Substitutions in a nanobody designed against a Nitrosomonas enzyme

The starting design is a 122-residue nanobody (VHH) modelled against a catechol 2,3-dioxygenase-like enzyme of the lactoylglutathione lyase family from Nitrosomonas. Nothing here is measured in a laboratory: structures and outcomes alike are computed predictions.

The target, possibly one domain of the enzyme: MKANAIGINHVALEVGNIDEALKFYGNFLNFEVHEKNEMQAFIYFGDQFINFTKNDNRQPDQKRHIGIAVDNKELVRQTLEQMGIKLLKGPFLDFLDPWGNRVEITTYTNIQYTKADHVLQGMGLGHLKKTEQALAELNARGLGPKKNDDN

The starting binder: QVQLQESGGGLVQAGGSLRLSCAAAGRSLSKYIVGWFRQAPGKEREFVGTMIFENGSTYYADSVKGRFIISRDNAKNTVYLQMNSLKPEDTAVYYCAALDYDSSTDRASYYWGQGTQVTVSS

Here is the predicted structure of the unmutated complex.
């Protein structure tokens, strides 16, 4: 008998300075900041978070990365370019932050990752809808919304 | 591959100033994030500050913010660390490092200079 994994609640990212990390990511992401001190901070996207943790002496990510789903990937791309951040090779929107963390940005509406509607509403994002292709991919895996999902 | 050489270290009295240089050879820094780090005797290396070289944006450690200024000279392919209001606890070997991304291997690493000693006497 095994436990069921439900999802990834958070990821920790090591940064050289908590306030400077909040400044960097705050240029292109909206988030709520919790539990902040000189050694850590949580940045929340609804019911999930990233834990910034201070580490002055980390090595950069080789291929390890995290993906952050956003409502407007092209706005993030434009902001990163204005900041002078070089985009990594390939078809995805990948970059390195000032401390060598590799981050990928994805578009929420066209990937299978899904938040509950009431969480999106609480985030002010209740208008976001999956594309027909993303819904088809979810349905093919038995993970699509059910049409008879009443109270 | 980028090669880095720090210079400008030395002995300075507390309250004084010093400017470090990090000259790059082999590659232009225009596509790099360039950082300054330091290591005091018996301590781990610590982050001092970093710059997105292309547009000059900077991010600092709390211990140096307001006292240290990172700047650049594109024509000389050089990053500077202006250190003001120096304190004895700023005594360390100072390193510059370029965060390099190699598209052929899809990997990143720091390339380090050899370091320059800064000693702040009280």
């Amino acid at each position: 008998m095994k436990a069921n994994a439900i999802g990834i609640n958070h990821v920790a990212l090591e940064v050289g300075n908590i306030d400077e990390a909040l400044k960097f990511y705050g240029n292109f992401l909206n988030f709520e900041v919790h539990e902040k001190n000189e050694m850590q901070a949580f940045i929340y996207f609804g019911d999930q978070f990233i834990n910034f943790t201070k580490n002055d002496n980390r090595q950069p990510d080789q291929k390890r990365h995290i993906g952050i789903a956003v409502d407007n990937k092209e706005l993030v791309r434009q902001t990163l370019e204005q900041m002078g951040i070089k985009l990594l090779k390939g078809p995805f929107l990948d970059f390195l932050d000032p401390w060598g963390n590799r981050v990928e940005i994805t578009t929420y509406t066209n990937i299978q990752y899904t938040k509950a509607d009431h969480v999106l509403q609480g985030m002010g994002l209740g208008h976001l809808k999956k594309t027909e292709q993303a819904l088809a991919e979810l349905n093919a895996r038995g993970l699509g919304p059910k049409k008879n999902d009443d109270n | 591959q980028v090669q880095l050489q720090e210079s400008g270290g030395g002995l300075v009295q507390a309250g004084g100033s010093l400017r470090l240089s990090c000259a790059a050879a082999g590659r232009s820094l225009s596509k790099y994030i360039v950082g300054w780090f330091r290591q005091a005797p018996g301590k781990e290396r610590e982050f001092v500050g970093t710059m997105i070289f292309e547009n000059g944006s900077t991010y600092y450690a709390d211990s140096v913010k307001g006292r240290f200024i990172i700047s650049r000279d594109n024509a000389k392919n050089t990053v500077y660390l202006q250190m003001n209001s120096l304190k004895p606890e700023d005594t360390a070997v100072y390193y510059c490092a370029a965060l390099d991304y190699d598209s052929s291997t899809d990997r990143a690493s720091y390339y380090w200079g050899q370091g320059t000693q800064v000693t702040v006497s009280s």

Numbering is sequential along each chain and follows no antibody scheme. The binder's CDR2 rests I52 on target F24, G84 and I85, and Y59 on target E20, K23, F24 and P98. Its CDR3 sets L99 against target P60, L96 and G100, and pairs D106 with target R102. Its framework also takes part: F47 lies on target G16, D56 and W99, the Y60 backbone hydrogen-bonds to target N17 and E20, and K65 forms a salt bridge with target E20.

1. The Y101L variant is predicted to bind the target far worse than the starting design. Binder Y101, in CDR3, lies against target L88, and with leucine there the binder has no reliable placement. Leucine is hydrophobic but lacks tyrosine's flat ring and hydroxyl, which suggests that hydrophobicity alone is not enough here.

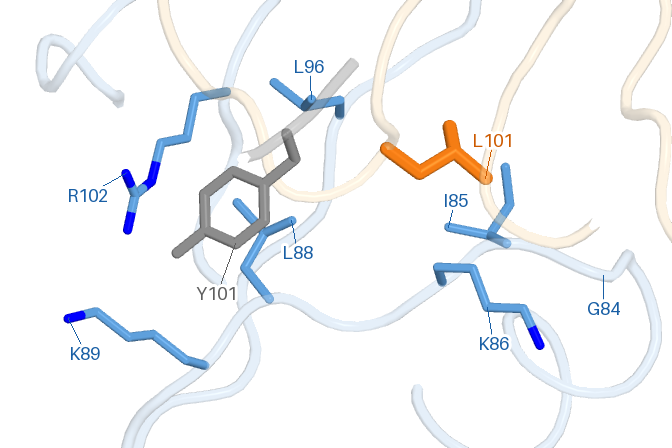
Y101L, with the old side chain in gray, the new one in orange and target residues, including K86, L88 and K89, in blue. Throughout, dashed lines are the polar contacts of just the one model drawn; some don't hold up in repeat predictions, and the text doesn't count them.

2. Y101M/S103W likely disfavors complex formation by a wide margin. Binder Y101 again gives up its ring beside target L88, while S103, whose backbone hydrogen-bonds to target K89, takes on a bulky indole. No dependable arrangement of the complex emerges, and either CDR3 substitution could be responsible.

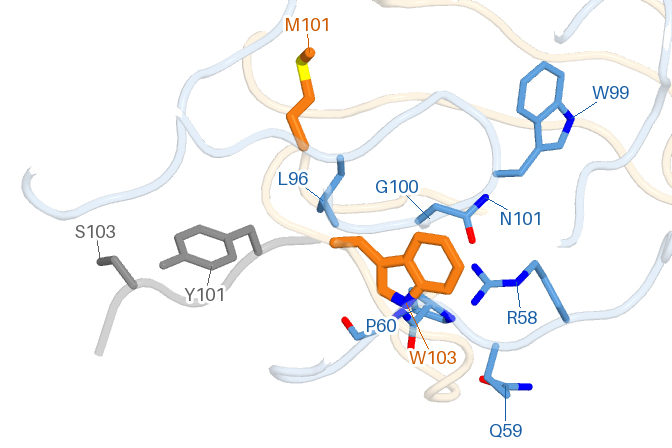
Y101M/S103W, drawn with target residues including P60, L96 and W99.

3. The complex between the target and the T105S variant is predicted to be much weaker than the starting one. Binder T105, in CDR3, only grazes target K63, and serine removes just a methyl group, yet the binder's position becomes uncertain. The contacts do not explain so large a loss.

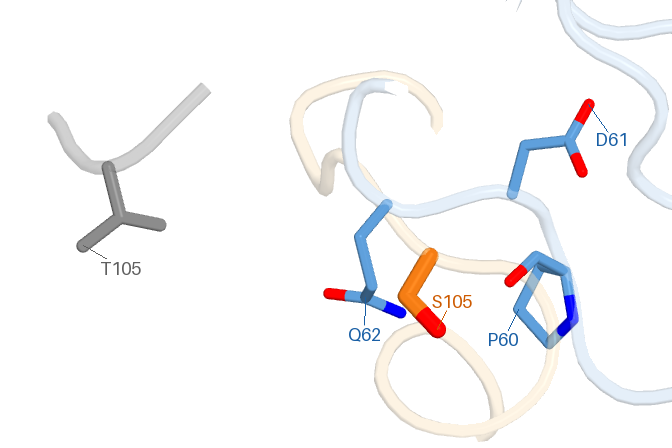
T105S, drawn with target P60, D61 and Q62.

4. Once L99D/D106G is made, the modelled interaction is severely undermined, and the new contacts cannot be assigned. Binder L99 covers target P60, L96 and G100, a nonpolar patch where a carboxylate is probably costly to bury. Glycine at binder 106 removes the side chain that pairs with target R102. Both changes are plausibly harmful, but their shares are unknown.

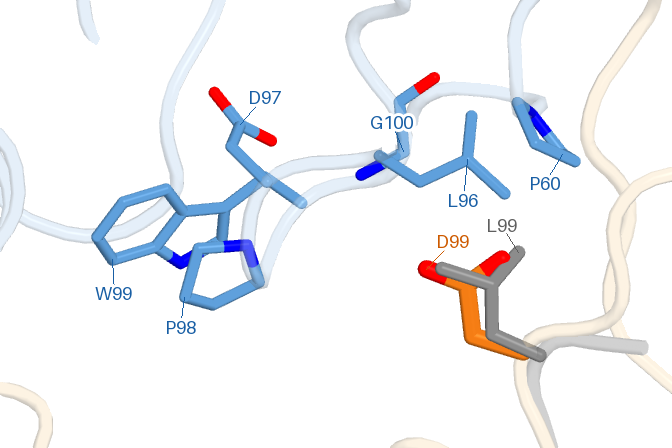
L99D, drawn with target residues including P60, L96 and G100.

5. Against the target, the Y101H/S103K variant is predicted to perform far worse than the starting design, with no trustworthy binding geometry. Histidine offers target L88 a smaller, more polar ring than tyrosine does. Lysine replaces the serine whose backbone bonds to target K89, so like charges may repel. Neither effect is isolated.

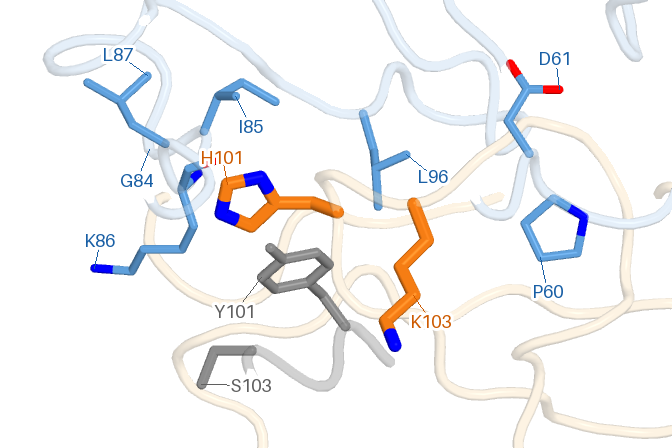
Y101H/S103K, drawn with target residues including P60, K86 and L96.

6. The L99I variant is expected to bind the target far worse. Isoleucine matches leucine in size but branches nearer the backbone, and the fit that binder L99 has against target P60, L96 and G100 can no longer be modelled with confidence. This position appears to depend on shape as well as nonpolar character.

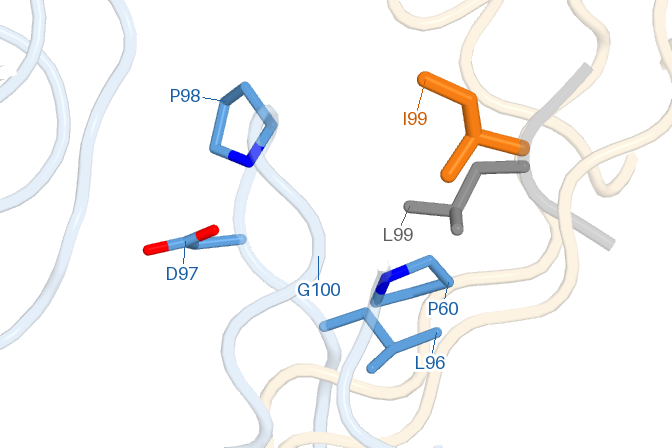
L99I, drawn with target residues including P60, L96 and G100.

7. K31D/R107E is predicted to strongly disfavor complex formation. Binder K31, in CDR1, touches target K86, and binder R107, in CDR3, touches target Q62. Reversing both charges leaves the binder without a convincing placement, although an aspartate near a target lysine might look attractive. The contacts offer no clear cause, and the starting design remains the best design so far.

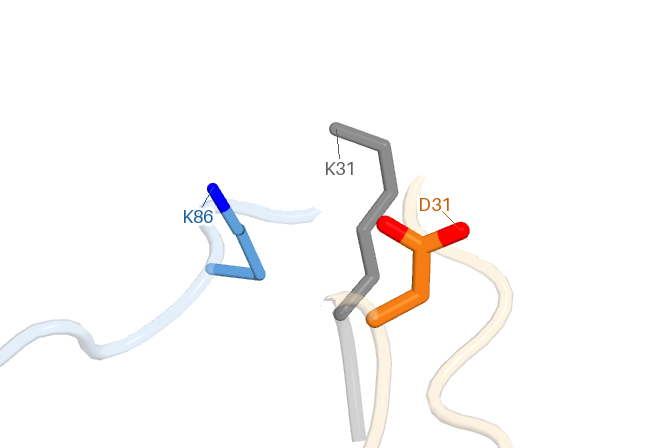
K31D, drawn with target K86.

8. The complex between the target and the E54K/S104D variant is predicted to be tighter than the starting one. Binder position 54, in CDR2, rests on target G84 as either glutamate or lysine, and position 104, in CDR3, makes no lasting target contact as either serine or aspartate. The contacts therefore do not account for the gain, and neither substitution can be credited alone. Both are carried forward.

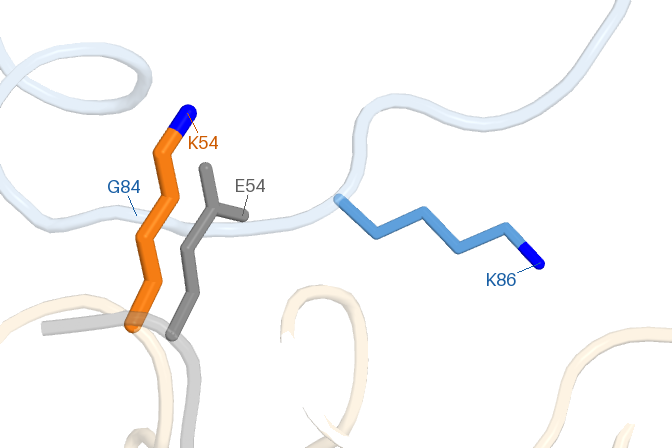
E54K, drawn with target G84 and K86.

9. Once K54Y/N55I is made in this new best design, the computed interaction is greatly weakened and the binder's position is in doubt. Tyrosine puts a bulky ring where binder K54 meets target G84. Binder N55 lies on target M83 and hydrogen-bonds to its backbone, a bond that an isoleucine side chain cannot make. Crowding, the lost bond or both may contribute.

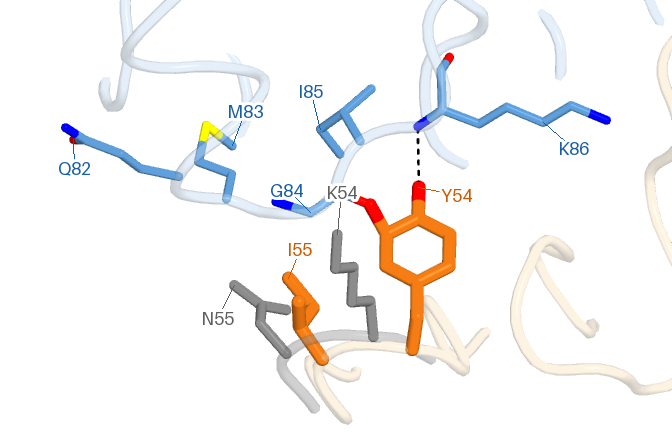
K54Y/N55I, drawn with target residues including Q82, M83 and G84.

10. The Y110W variant is predicted to perform worse against the target than the best design so far. Both aromatic side chains sit on target P60, and the variant even gains a hydrogen bond from binder E44 to target N57. The contacts leave the decline unexplained, but they show that an added bond need not mean a better design.

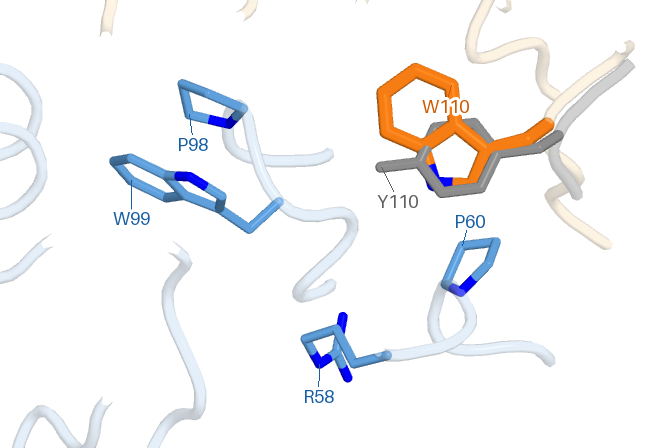
Y110W, drawn with target R58, P60, P98 and W99.

11. The Y59Q variant is modelled as binding the target far worse, with no reliable placement. Binder Y59 spans target E20, K23, F24 and P98, reaching from a helix to a loop. Glutamine can still form hydrogen bonds, but it probably cannot replace a broad ring against the phenylalanine and proline.

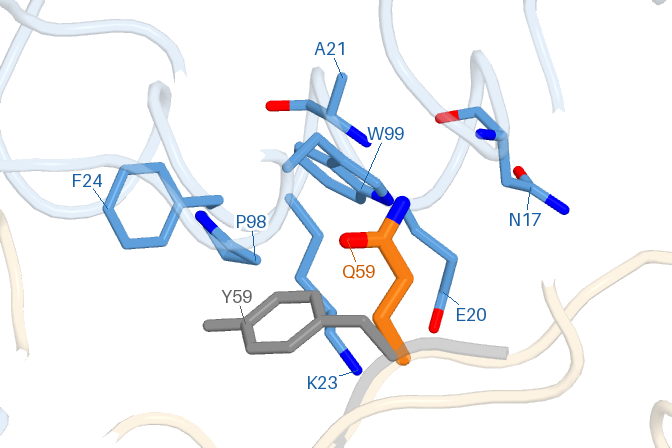
Y59Q, drawn with target residues including E20, K23, F24 and P98.

12. D106N is expected to disfavor complex formation sharply. In the best design so far, binder D106 forms salt bridges with target K63 and R102. Asparagine offers only a hydrogen bond to target R102, and a new contact between binder Y101 and that arginine does not make up the difference. Aspartate and asparagine are nearly the same shape, so the negative charge is probably what matters.

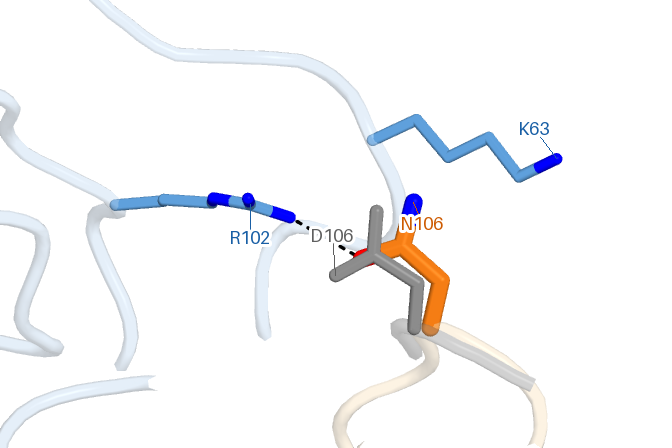
D106N, drawn with target K63 and R102.

13. The complex between the target and the I52Q/L99Y variant is predicted to be far weaker than that of the best design so far, and its geometry is uncertain. Glutamine brings a polar amide to where binder I52 covers target F24, M83, G84 and I85. Tyrosine may be too large for the site of binder L99 on target P60, L96 and G100. That would fit the shape sensitivity seen with L99I, though either substitution could cause the loss.

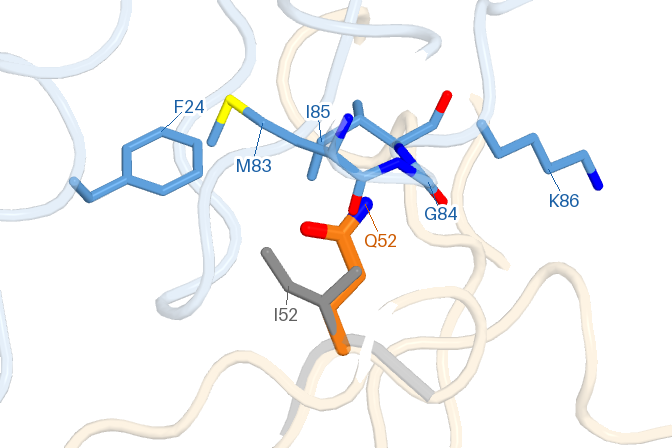
I52Q, drawn with target residues including F24, M83, G84 and I85.

14. Once S103D/R107E is made, the predicted interaction with the target is strengthened. Binder D103 keeps the serine's contact with target K89 and adds a salt bridge to target K86, while position 107 only brushes target Q62 and K63 before and after. Elsewhere, binder D106 gains a backbone hydrogen bond to target K63, and binder I52 loses touch with target M83. An acid facing two lysines is a plausible source of the gain, but it is not tested alone. R107E also appears in the much poorer K31D/R107E variant, a reminder that a pair's outcome does not settle each member's effect. S103D and R107E are carried forward.

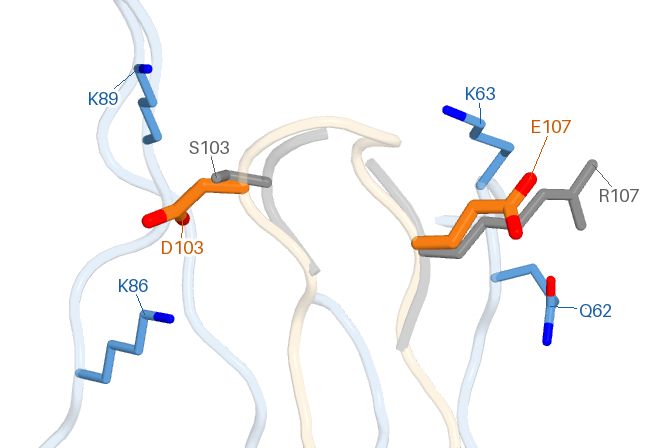
S103D/R107E, drawn with target Q62, K63, K86 and K89.

15. Against the target, the Y59L/S109W variant is computed to perform far worse than the best design so far, and no credible binding mode emerges. Leucine removes the binder's ring from target E20, K23, F24 and P98, while tryptophan adds bulk where binder S109 scarcely reaches target P60. The result agrees with Y59Q in suggesting a need for tyrosine, although S109W may share the blame.

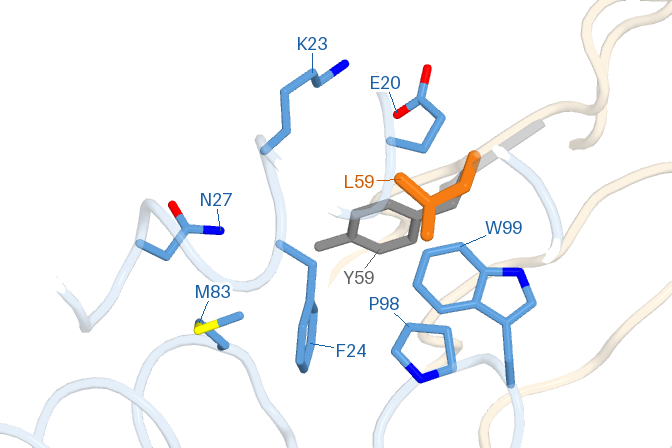
Y59L, drawn with target residues including E20, K23, F24 and P98.

16. The S57I variant is predicted to bind the target better. Binder S57, in CDR2, has no persistent target contact, whereas isoleucine reaches target M83. Nearby, binder N55 moves its hydrogen bond from the backbone of target M83 to that of target Q82. The gain probably comes from placing a nonpolar side chain against the methionine, and the substitution is kept.

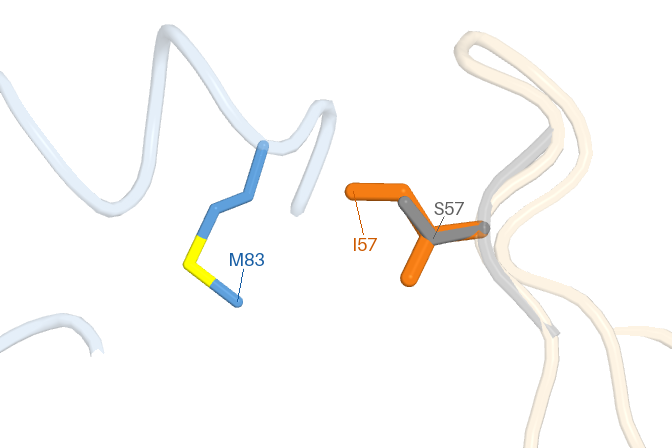
S57I, drawn with target M83.

The best design overall is E54K/S57I/S103D/S104D/R107E. It is predicted to bind far better than the starting design, and its interface is modelled with confidence.

The final binder: QVQLQESGGGLVQAGGSLRLSCAAAGRSLSKYIVGWFRQAPGKEREFVGTMIFKNGITYYADSVKGRFIISRDNAKNTVYLQMNSLKPEDTAVYYCAALDYDDDTDEASYYWGQGTQVTVSS

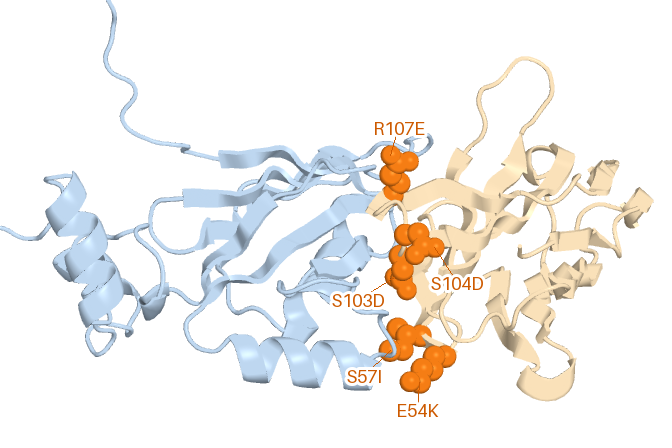
The whole final complex, with the target in pale blue, the binder in pale orange and the side chains that differ from the start as orange spheres.

The predictions favor a binder that keeps closely fitted side chains on the target's nonpolar patches: tyrosine at 59 against target F24 and P98, leucine at 99 against target P60 and L96, and tyrosine at 101 against target L88. They also prefer threonine to serine at binder 105, tyrosine to tryptophan at 110, and isoleucine to serine at 57, beside target M83. The binder's framework contacts through F47, Y60 and K65 persist in the final design, but no variant tests them.

Toward the target's basic residues, the predictions favor acids in CDR3. The clearest case is binder D106, paired with target K63 and R102. Binder D103, facing target K86 and K89, fits the same pattern, although its support, like that for binder K54, D104 and E107, comes only from a double substitution. What the predictions disfavor is replacing the tyrosines at binder 59 and 101 with smaller side chains, reshaping 99, neutralizing 106 or enlarging 110. Even conservative substitutions are costly here, while the predicted gains come from positions that begin with little or no side-chain contact.